Researcher: A lysine on the EH domain of Kluyveromyces lactis PAN1, an actin cytoskeleton-regulatory complex protein, sits among aromatic rings from both chains of this antibody Fv.

The target is: DQAKFEKLFRSVVTPGSNTITGDQCRNILVKSGLQPHQLAKIWTLSDTNKAGVLLFPEFALAMYLVNSVLQGDSIPYELDSRTKAEVSSF

The starting binder is: VH: EVQLVQSGAEVKKPGSSVKVSCKASGGTFSNYAISWVRQAPGQGLEWMGGIFPFFGKANYAQKFQGRVTITADESTSTAYMELSSLRSEDTAVYYCARQLLSDNDDGIVSWGQGTLVTVSS VL: NFMLTQPHSVSESPGKTVTISCTRSSGSISSYYVYWYQQRPGSAPTTVIYRGSNRPSGVPDRFSGSIDSSSNSASLTISGLKTEDEADYYCQSSDSSSFYLVFGGGTKLTVL

Predicted starting complex, target first:
């Protein structure tokens, strides 16, 4: 799954960039069929560095959260500290 | 380069269903957004719906909601479109198409060869 | 939803230049990329312009795409017209607030 996420990330980001913009990411995420308020919350959780763009680990987190909601899970109010530290260390 | 090969032409009676396949080669299938577009004789292009196999959920044009089912099988790199309750006005060429994912928009960069579906009584 | 309006037909002589317009009914034409498709009789469409102005491999540089924000329209320009350019041309854009594609009604280009 990480290999699929990485290939998707590379296919969408601007060549030479290490970040996916909000517009690029939104275009992917809307294809999930989740409601706008759900996608907004997932974005906010995933942008752990508050950068307005996502690095690959943050993008992978966003995709994981979308898939979790599609499987019937709730969006967490906040990330646990291990997850936040791991994602933001890049 | 992604190539899309569709199943062959079909002749159907009103009230029946048709299922058209679209086999993709090249790239990573789950990372393609695949659209279905139809064209009645002498008419323009009409978007029916699409799927992003990564999420496995299809989206449909309002006109076709309830009659069309779009699915994808990652293991065979094949997308499917099934249209039910066929009527004579559903006679058309049906195309599958790979979309380019972009900032604000999707567009088509690869087209299948088309599948003629004829609905006649 | 929005509509994309194209002229029904255009014609021009070989060697000349033609411009096919594509006007968006609501929302800004510049907020979403415009794609252009060519369809020769009896054939599947092919993409001639993607992401507003880019050409796929094999599409001649005499095909170009442009945007005019003041008229809320996109244009496909074909210079040095050849008889092989005789085809139907469709513009396409999207509405990112809901996942769907919108095509223009199509323009028949005749090369006289």

How do they meet?

Modeller: The structures and outcomes are all computed, not measured, and may be mistaken. Numbering is sequential along each chain, with binder residues marked VH or VL. Your lysine is target K31, which lies against VH A33, VH F52, VH F55 and VL F99 and forms a salt bridge with VH D106. Beside it, VH F54 and VH F55 in CDR-H2 cover a largely hydrophobic helical surface.

Researcher: Would VH F55Y/D105S hurt how this binder sticks to the target?

Modeller: Yes, it's predicted to hurt. VH F55 lies among target I28, L29, M63, V66 and L70, while VH D105 only grazes target N27. The mutant has no reliable pose. Burying a hydroxyl among those nonpolar residues may be costly, though the two mutations aren't separated. The start remains the parent, the best design so far.

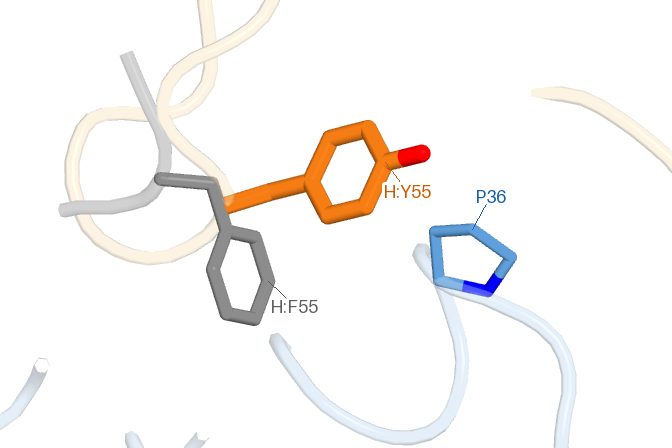
VH F55Y near target P36, with the old binder overlaid on the new pose, the old side chain gray, the new one orange and the target blue. In every panel, a dashed line is a polar contact in that particular model; the text goes by what most predictions agree on, which may be fewer bonds.

Researcher: If VH F54W were made, would binding suffer?

Modeller: Yes, predicted binding suffers, so the parent stays. The phenylalanine rests on target K4, F5, L8 and M63, whereas the tryptophan design cannot be placed with confidence. The larger ring may be hard to accommodate in this parent.

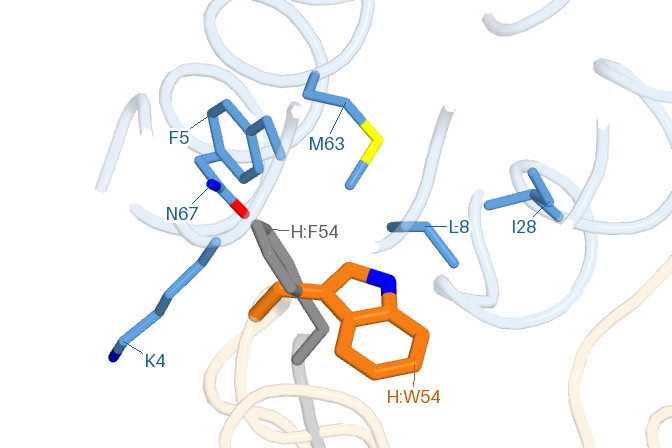
VH F54W with target K4, F5, L8 and M63.

Researcher: Does VL S97M improve binding?

Modeller: Yes, slightly, in the prediction. This CDR-L3 serine has no lasting contact, while methionine reaches target P36, plausibly adding a small nonpolar patch. This design becomes the parent.

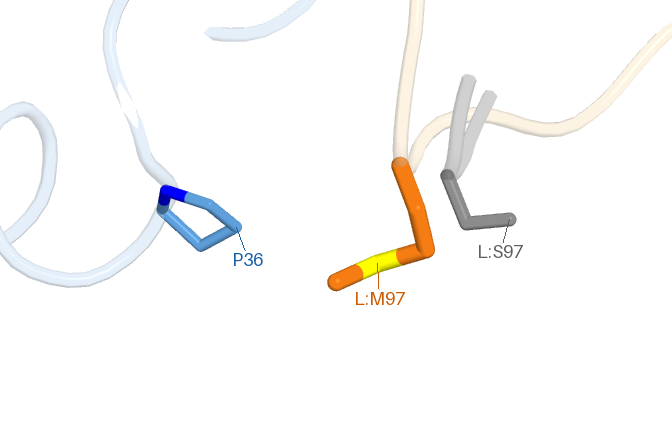
VL S97M with target P36.

Researcher: Would VH N31Y hurt binding?

Modeller: Yes, probably, by the prediction, so it isn't kept. In CDR-H1, asparagine rests on target L8. Tyrosine instead lies against target K4 and K7 and hydrogen-bonds to the K4 backbone. Other contacts shift too, with VH D103 replacing VH S102 as the partner of target N27, so no clear cause emerges.

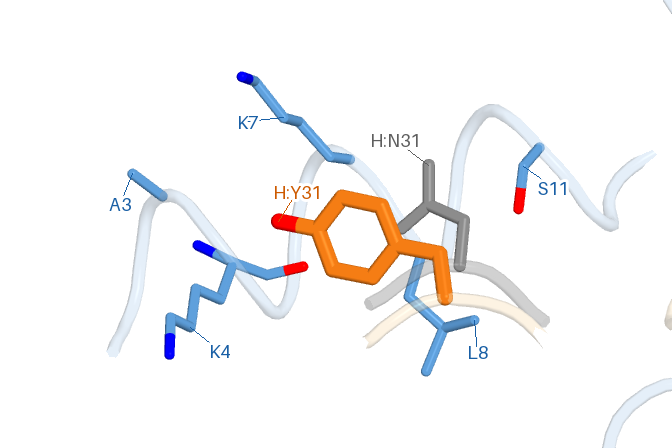
VH N31Y with target K4, K7 and L8.

Researcher: With VH F54W/N104D, would binding suffer?

Modeller: Yes, predicted binding suffers badly, and the parent stands. VH F54 covers the patch around target F5, and VH N104 in CDR-H3 brushes target R26 and N27. With no dependable pose for the mutant, contacts can't explain the size of the drop.

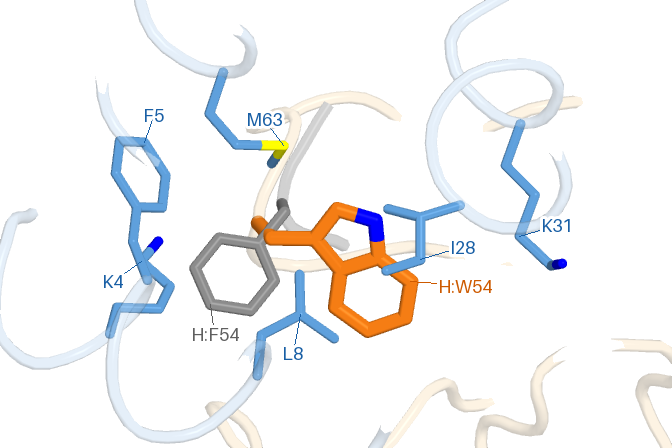
VH F54W with target F5, L8, K31 and M63.

Researcher: Does VH F54W/Q99E improve binding?

Modeller: Yes, it's predicted to, and both mutations carry forward. Tryptophan covers the same target K4, F5, L8 and M63 as phenylalanine. VH Q99 has no regular contact, while the glutamate just reaches target K31. Since tryptophan alone fares worse, attraction to that lysine may help settle an arrangement that suits the larger ring.

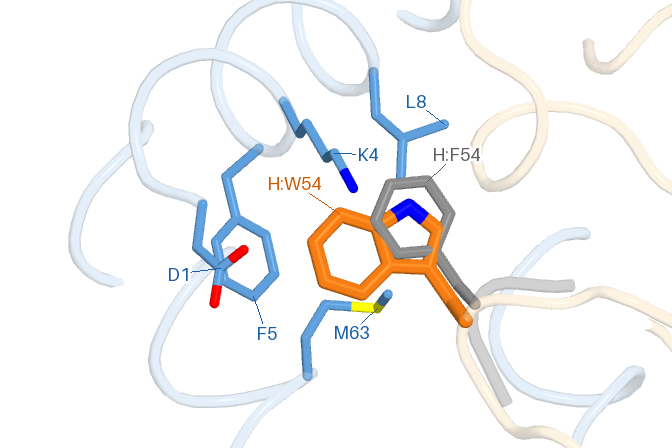
VH F54W with target D1, K4, F5, L8 and M63.

Researcher: Would VH F52I/L101A with VL P56R hurt binding?

Modeller: Yes, it's predicted to hurt severely, and none is kept. VH F52 touches target L8, I28 and K31, VH L101 also leans on that lysine, and VL P56 has no stable contact. No convincing pose remains. Smaller side chains may leave the lysine's hydrocarbon stem unsupported, but no single mutation can be blamed.

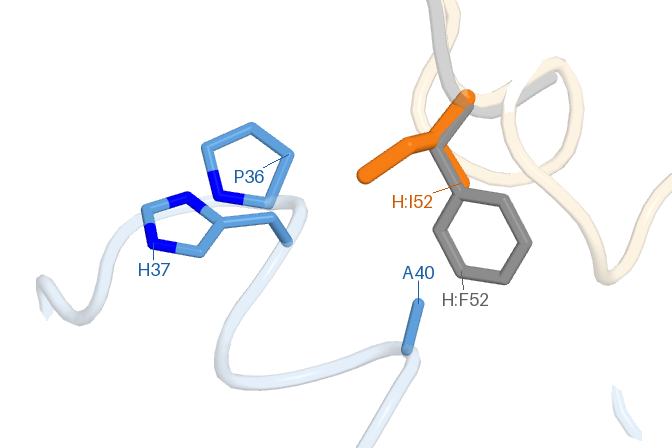
VH F52I near target P36, H37 and A40, with the old binder overlaid on the new pose.

Researcher: If VH G56R/N104D/D105T were made, would binding suffer?

Modeller: No, predicted binding actually improves, making this the parent. The contacts don't explain it. VH position 56 has no steady partner either way, VH 104 gives up its hydrogen bond to target R26 and only skims N27, and VH 105 loses its backbone bond to target N27. VH W54 also slips off target L8.

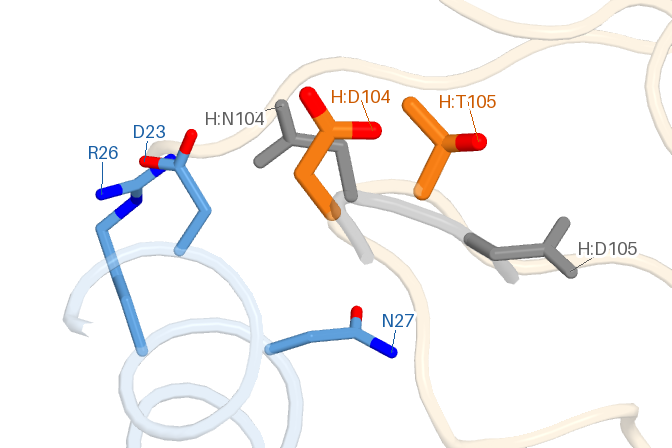
VH N104D/D105T with target D23, R26 and N27.

Researcher: Does VH L101D/D103L improve binding?

Modeller: No, it makes predicted binding far worse, so it is dropped. VH L101 lies against target K31, which the aspartate hardly reaches despite its opposite charge. VH 103 goes from glancing contacts to resting on target V12, with a backbone bond to N27. Meanwhile VH F52 loses target L8 and I28, suggesting that these CDR-H3 changes disturb the neighbouring aromatic packing.

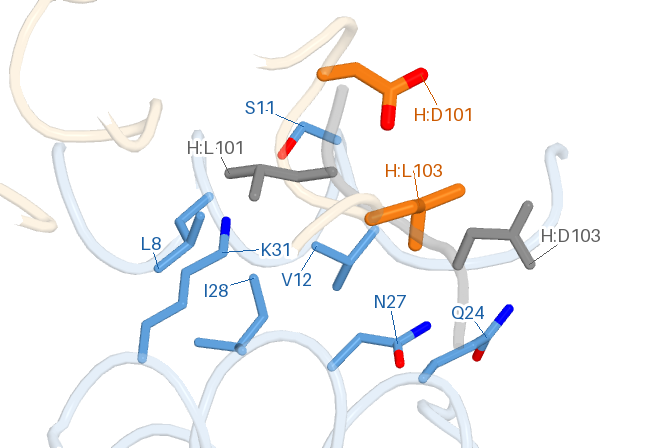
VH L101D/D103L with target V12, N27 and K31.

Researcher: Would VL Y32S hurt binding?

Modeller: No, it's expected to help a little, actually, and it joins the parent. Neither residue at this CDR-L1 position holds a contact with the target, so the interface offers no direct explanation.

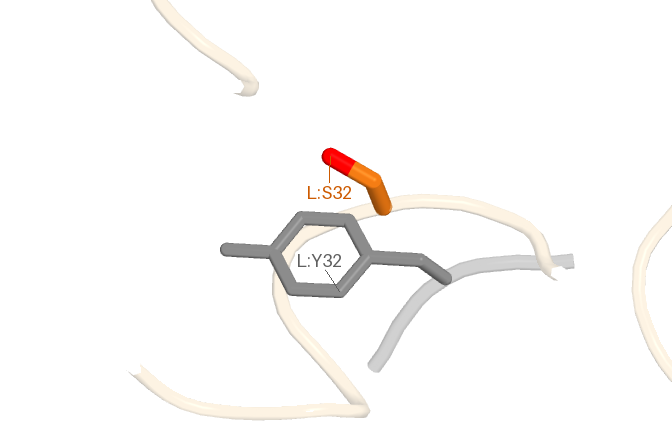
VL Y32S, with no target residue near enough to draw.

Researcher: With VH F52N/W54F/F55L, would binding suffer?

Modeller: Yes, the predicted loss is large, and the parent stays. These CDR-H2 rings cover the target from F5 and L8 across to V66 and L70, and the mutant has no trustworthy pose. A polar amide and smaller hydrophobes presumably cover that surface poorly, though their shares are unknown.

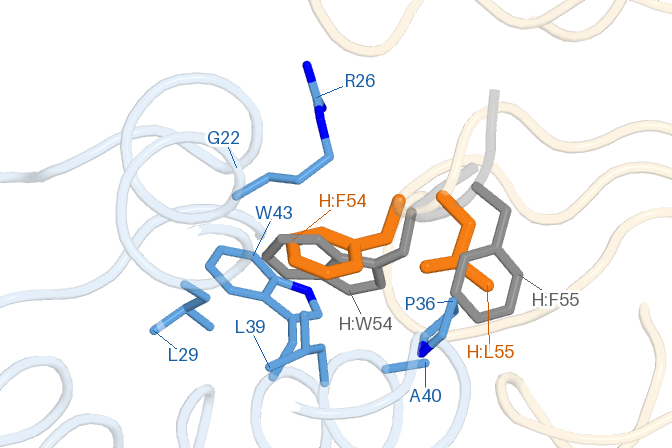
VH W54F/F55L near target R26, L29, P36 and W43, with the old binder overlaid on the new pose.

Researcher: Does VL S98K improve binding?

Modeller: No, it makes modelled binding worse and isn't kept. Both residues merely graze target V30, but neighbouring VL S96 and VL M97 lose target R26, and VH F55 loses target I28. A positive charge may be unwelcome in a loop facing an arginine.

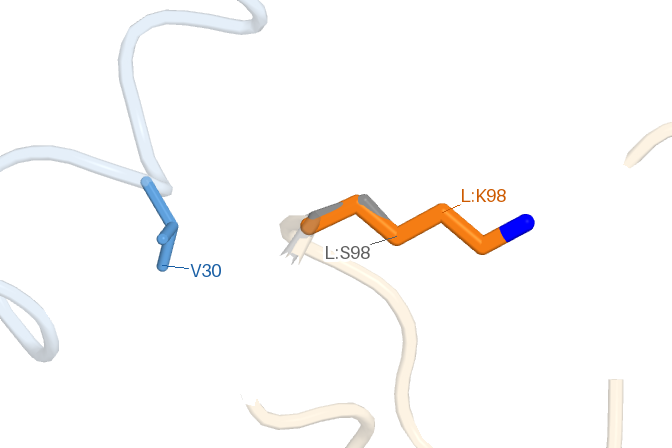
VL S98K with target V30.

Researcher: Would reverting with VH R56G and VL M97S hurt binding?

Modeller: Yes, it's predicted to hurt, so arginine and methionine stay. VL M97 rests on target R26 and P36, while serine only brushes V30 and P36, and VL S96 loses its bond to target R26. Glycine gives up a faint contact with target Q71. The methionine's earlier gain suggests its packing matters, but the arginine may contribute too.

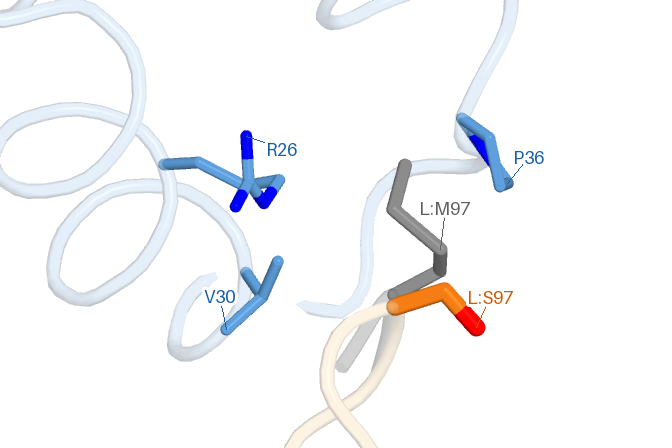
VL M97S with target R26, V30 and P36.

Researcher: If VH N31V/F52Q were made, would binding suffer?

Modeller: Yes, predicted binding suffers greatly, and the parent is unchanged. VH N31 hydrogen-bonds to the target K4 backbone, and VH F52 spans target L8, I28 and K31. The mutant's placement is uncertain. Valine's side chain cannot hydrogen-bond and glutamine lacks a broad nonpolar face, so either could be responsible.

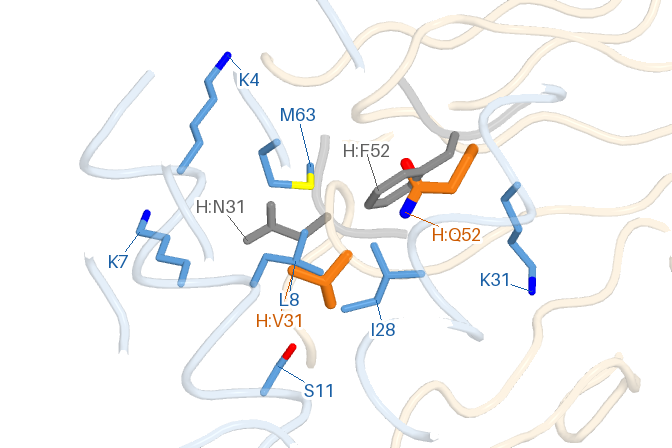
VH N31V/F52Q with target K4, L8, I28 and K31.

Researcher: Does VH N31I alone improve binding?

Modeller: No, computed binding is worse, so asparagine stays. Isoleucine keeps target L8 and adds K7, but loses the bond to the K4 backbone, while VH F55 comes off target I28. Tyrosine makes such a bond and still probably fares worse, so small size may matter alongside polarity.

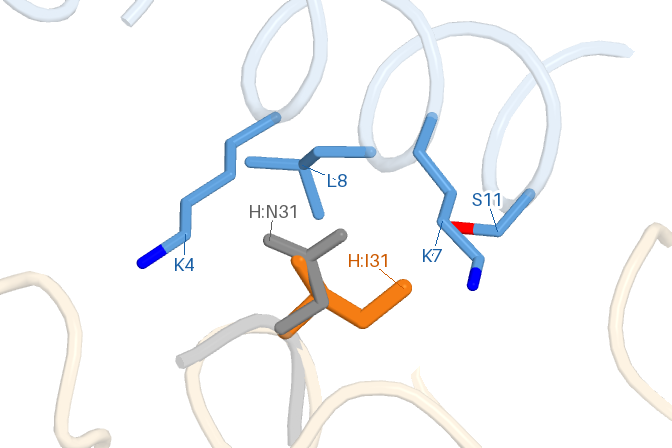
VH N31I with target K4, K7, L8 and S11.

Researcher: Would VH W54F hurt binding?

Modeller: Yes, it's predicted to hurt, and tryptophan remains. Phenylalanine holds target F5 and M63 but loses K4, as do VH T28 and VH N31. The starting design has the opposite preference, so the better ring apparently depends on the surrounding sequence.

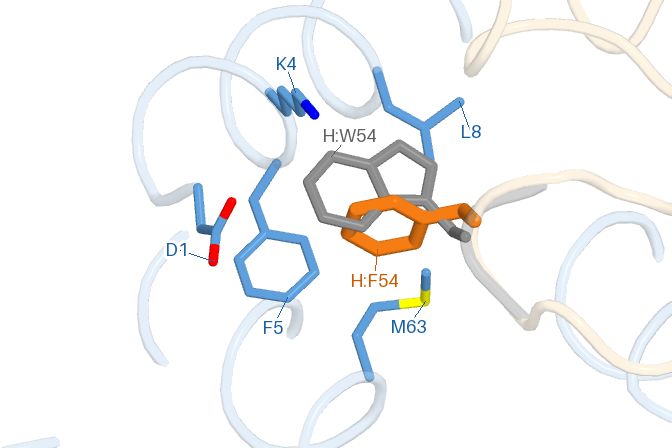
VH W54F with target K4, F5 and M63.

Researcher: With VH E99D and VL S96E, would binding suffer?

Modeller: Yes, it's expected to suffer, and neither is kept. Both acids at VH 99 form a salt bridge with target K31. VL S96E trades a backbone bond to target R26 for a salt bridge, but sits near target D23, and VL M97 loses its hold on that arginine. Repulsion and lost packing may outweigh the new pairing, although the shorter VH acid could also contribute.

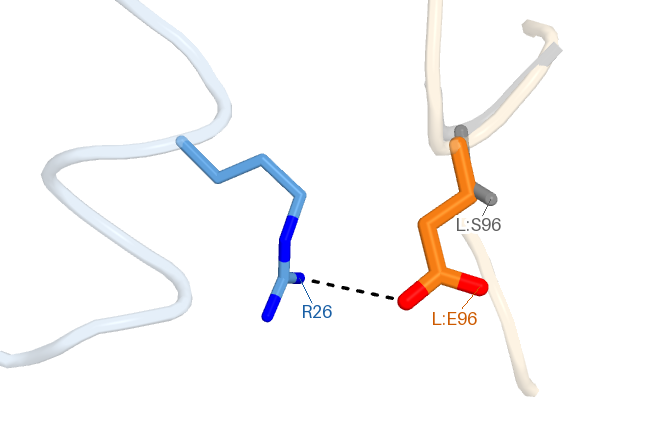
VL S96E with target R26.

Researcher: Does VH N59Y/L101N with VL M97V improve binding?

Modeller: No, it makes predicted binding far worse, and the parent stays. VH N59 hydrogen-bonds to the target K31 backbone, VH L101 lightly meets target V12, N27 and K31, and VL M97 covers target R26 and P36. No credible pose emerges, so the damage can't be apportioned.

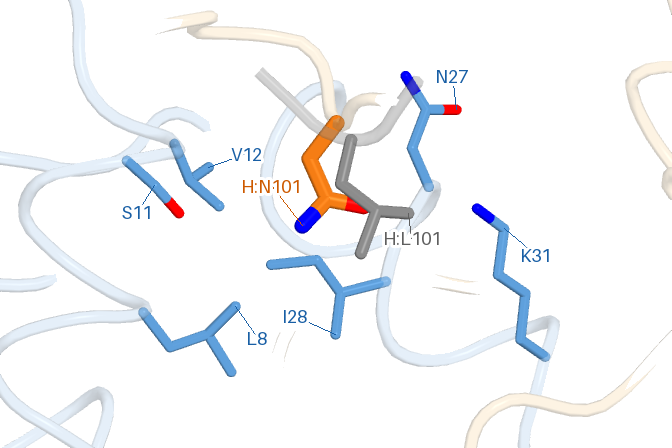
VH L101N with target V12, N27 and K31.

Researcher: Which design is best overall?

Modeller: The one carrying VH F54W/G56R/Q99E/N104D/D105T and VL Y32S/S97M. It is predicted to bind far better than the start, with moderate confidence in its interface.

Its sequence is: VH: EVQLVQSGAEVKKPGSSVKVSCKASGGTFSNYAISWVRQAPGQGLEWMGGIFPWFRKANYAQKFQGRVTITADESTSTAYMELSSLRSEDTAVYYCARELLSDDTDGIVSWGQGTLVTVSS VL: NFMLTQPHSVSESPGKTVTISCTRSSGSISSSYVYWYQQRPGSAPTTVIYRGSNRPSGVPDRFSGSIDSSSNSASLTISGLKTEDEADYYCQSSDSMSFYLVFGGGTKLTVL

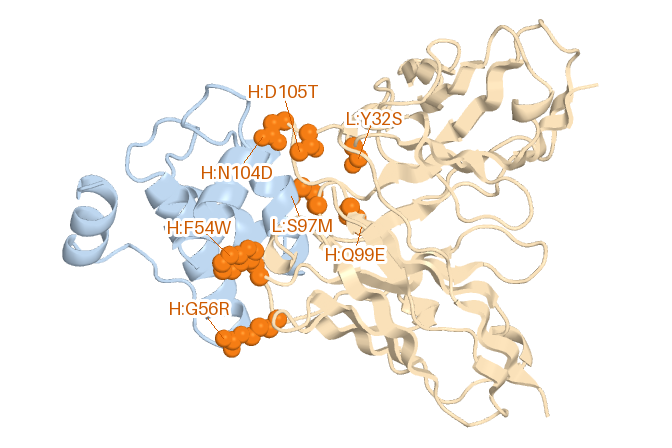
The final complex, with the target pale blue, the binder pale orange and side chains that differ from the start as orange spheres.

Researcher: What does this target want from a binder?

Modeller: The predictions favor aromatic CDR-H2 side chains on its hydrophobic helices: phenylalanine at VH 52 and 55, and tryptophan at VH 54 in designs that also carry VH E99. They favor enclosing target K31, with rings along its stem, that glutamate at its charge and VH N59 at its backbone. At the edges they prefer a compact, polar asparagine at VH 31, methionine at VL 97 against target R26 and P36, and serines on either side of it.

They argue against larger hydrophobes at VH 31 and lysine at VL 98. On the weaker evidence of combined mutations, they also disfavor replacing VH F52 or VH F55, making VH L101 small or polar, and bringing an acid at VL 96 close to target D23.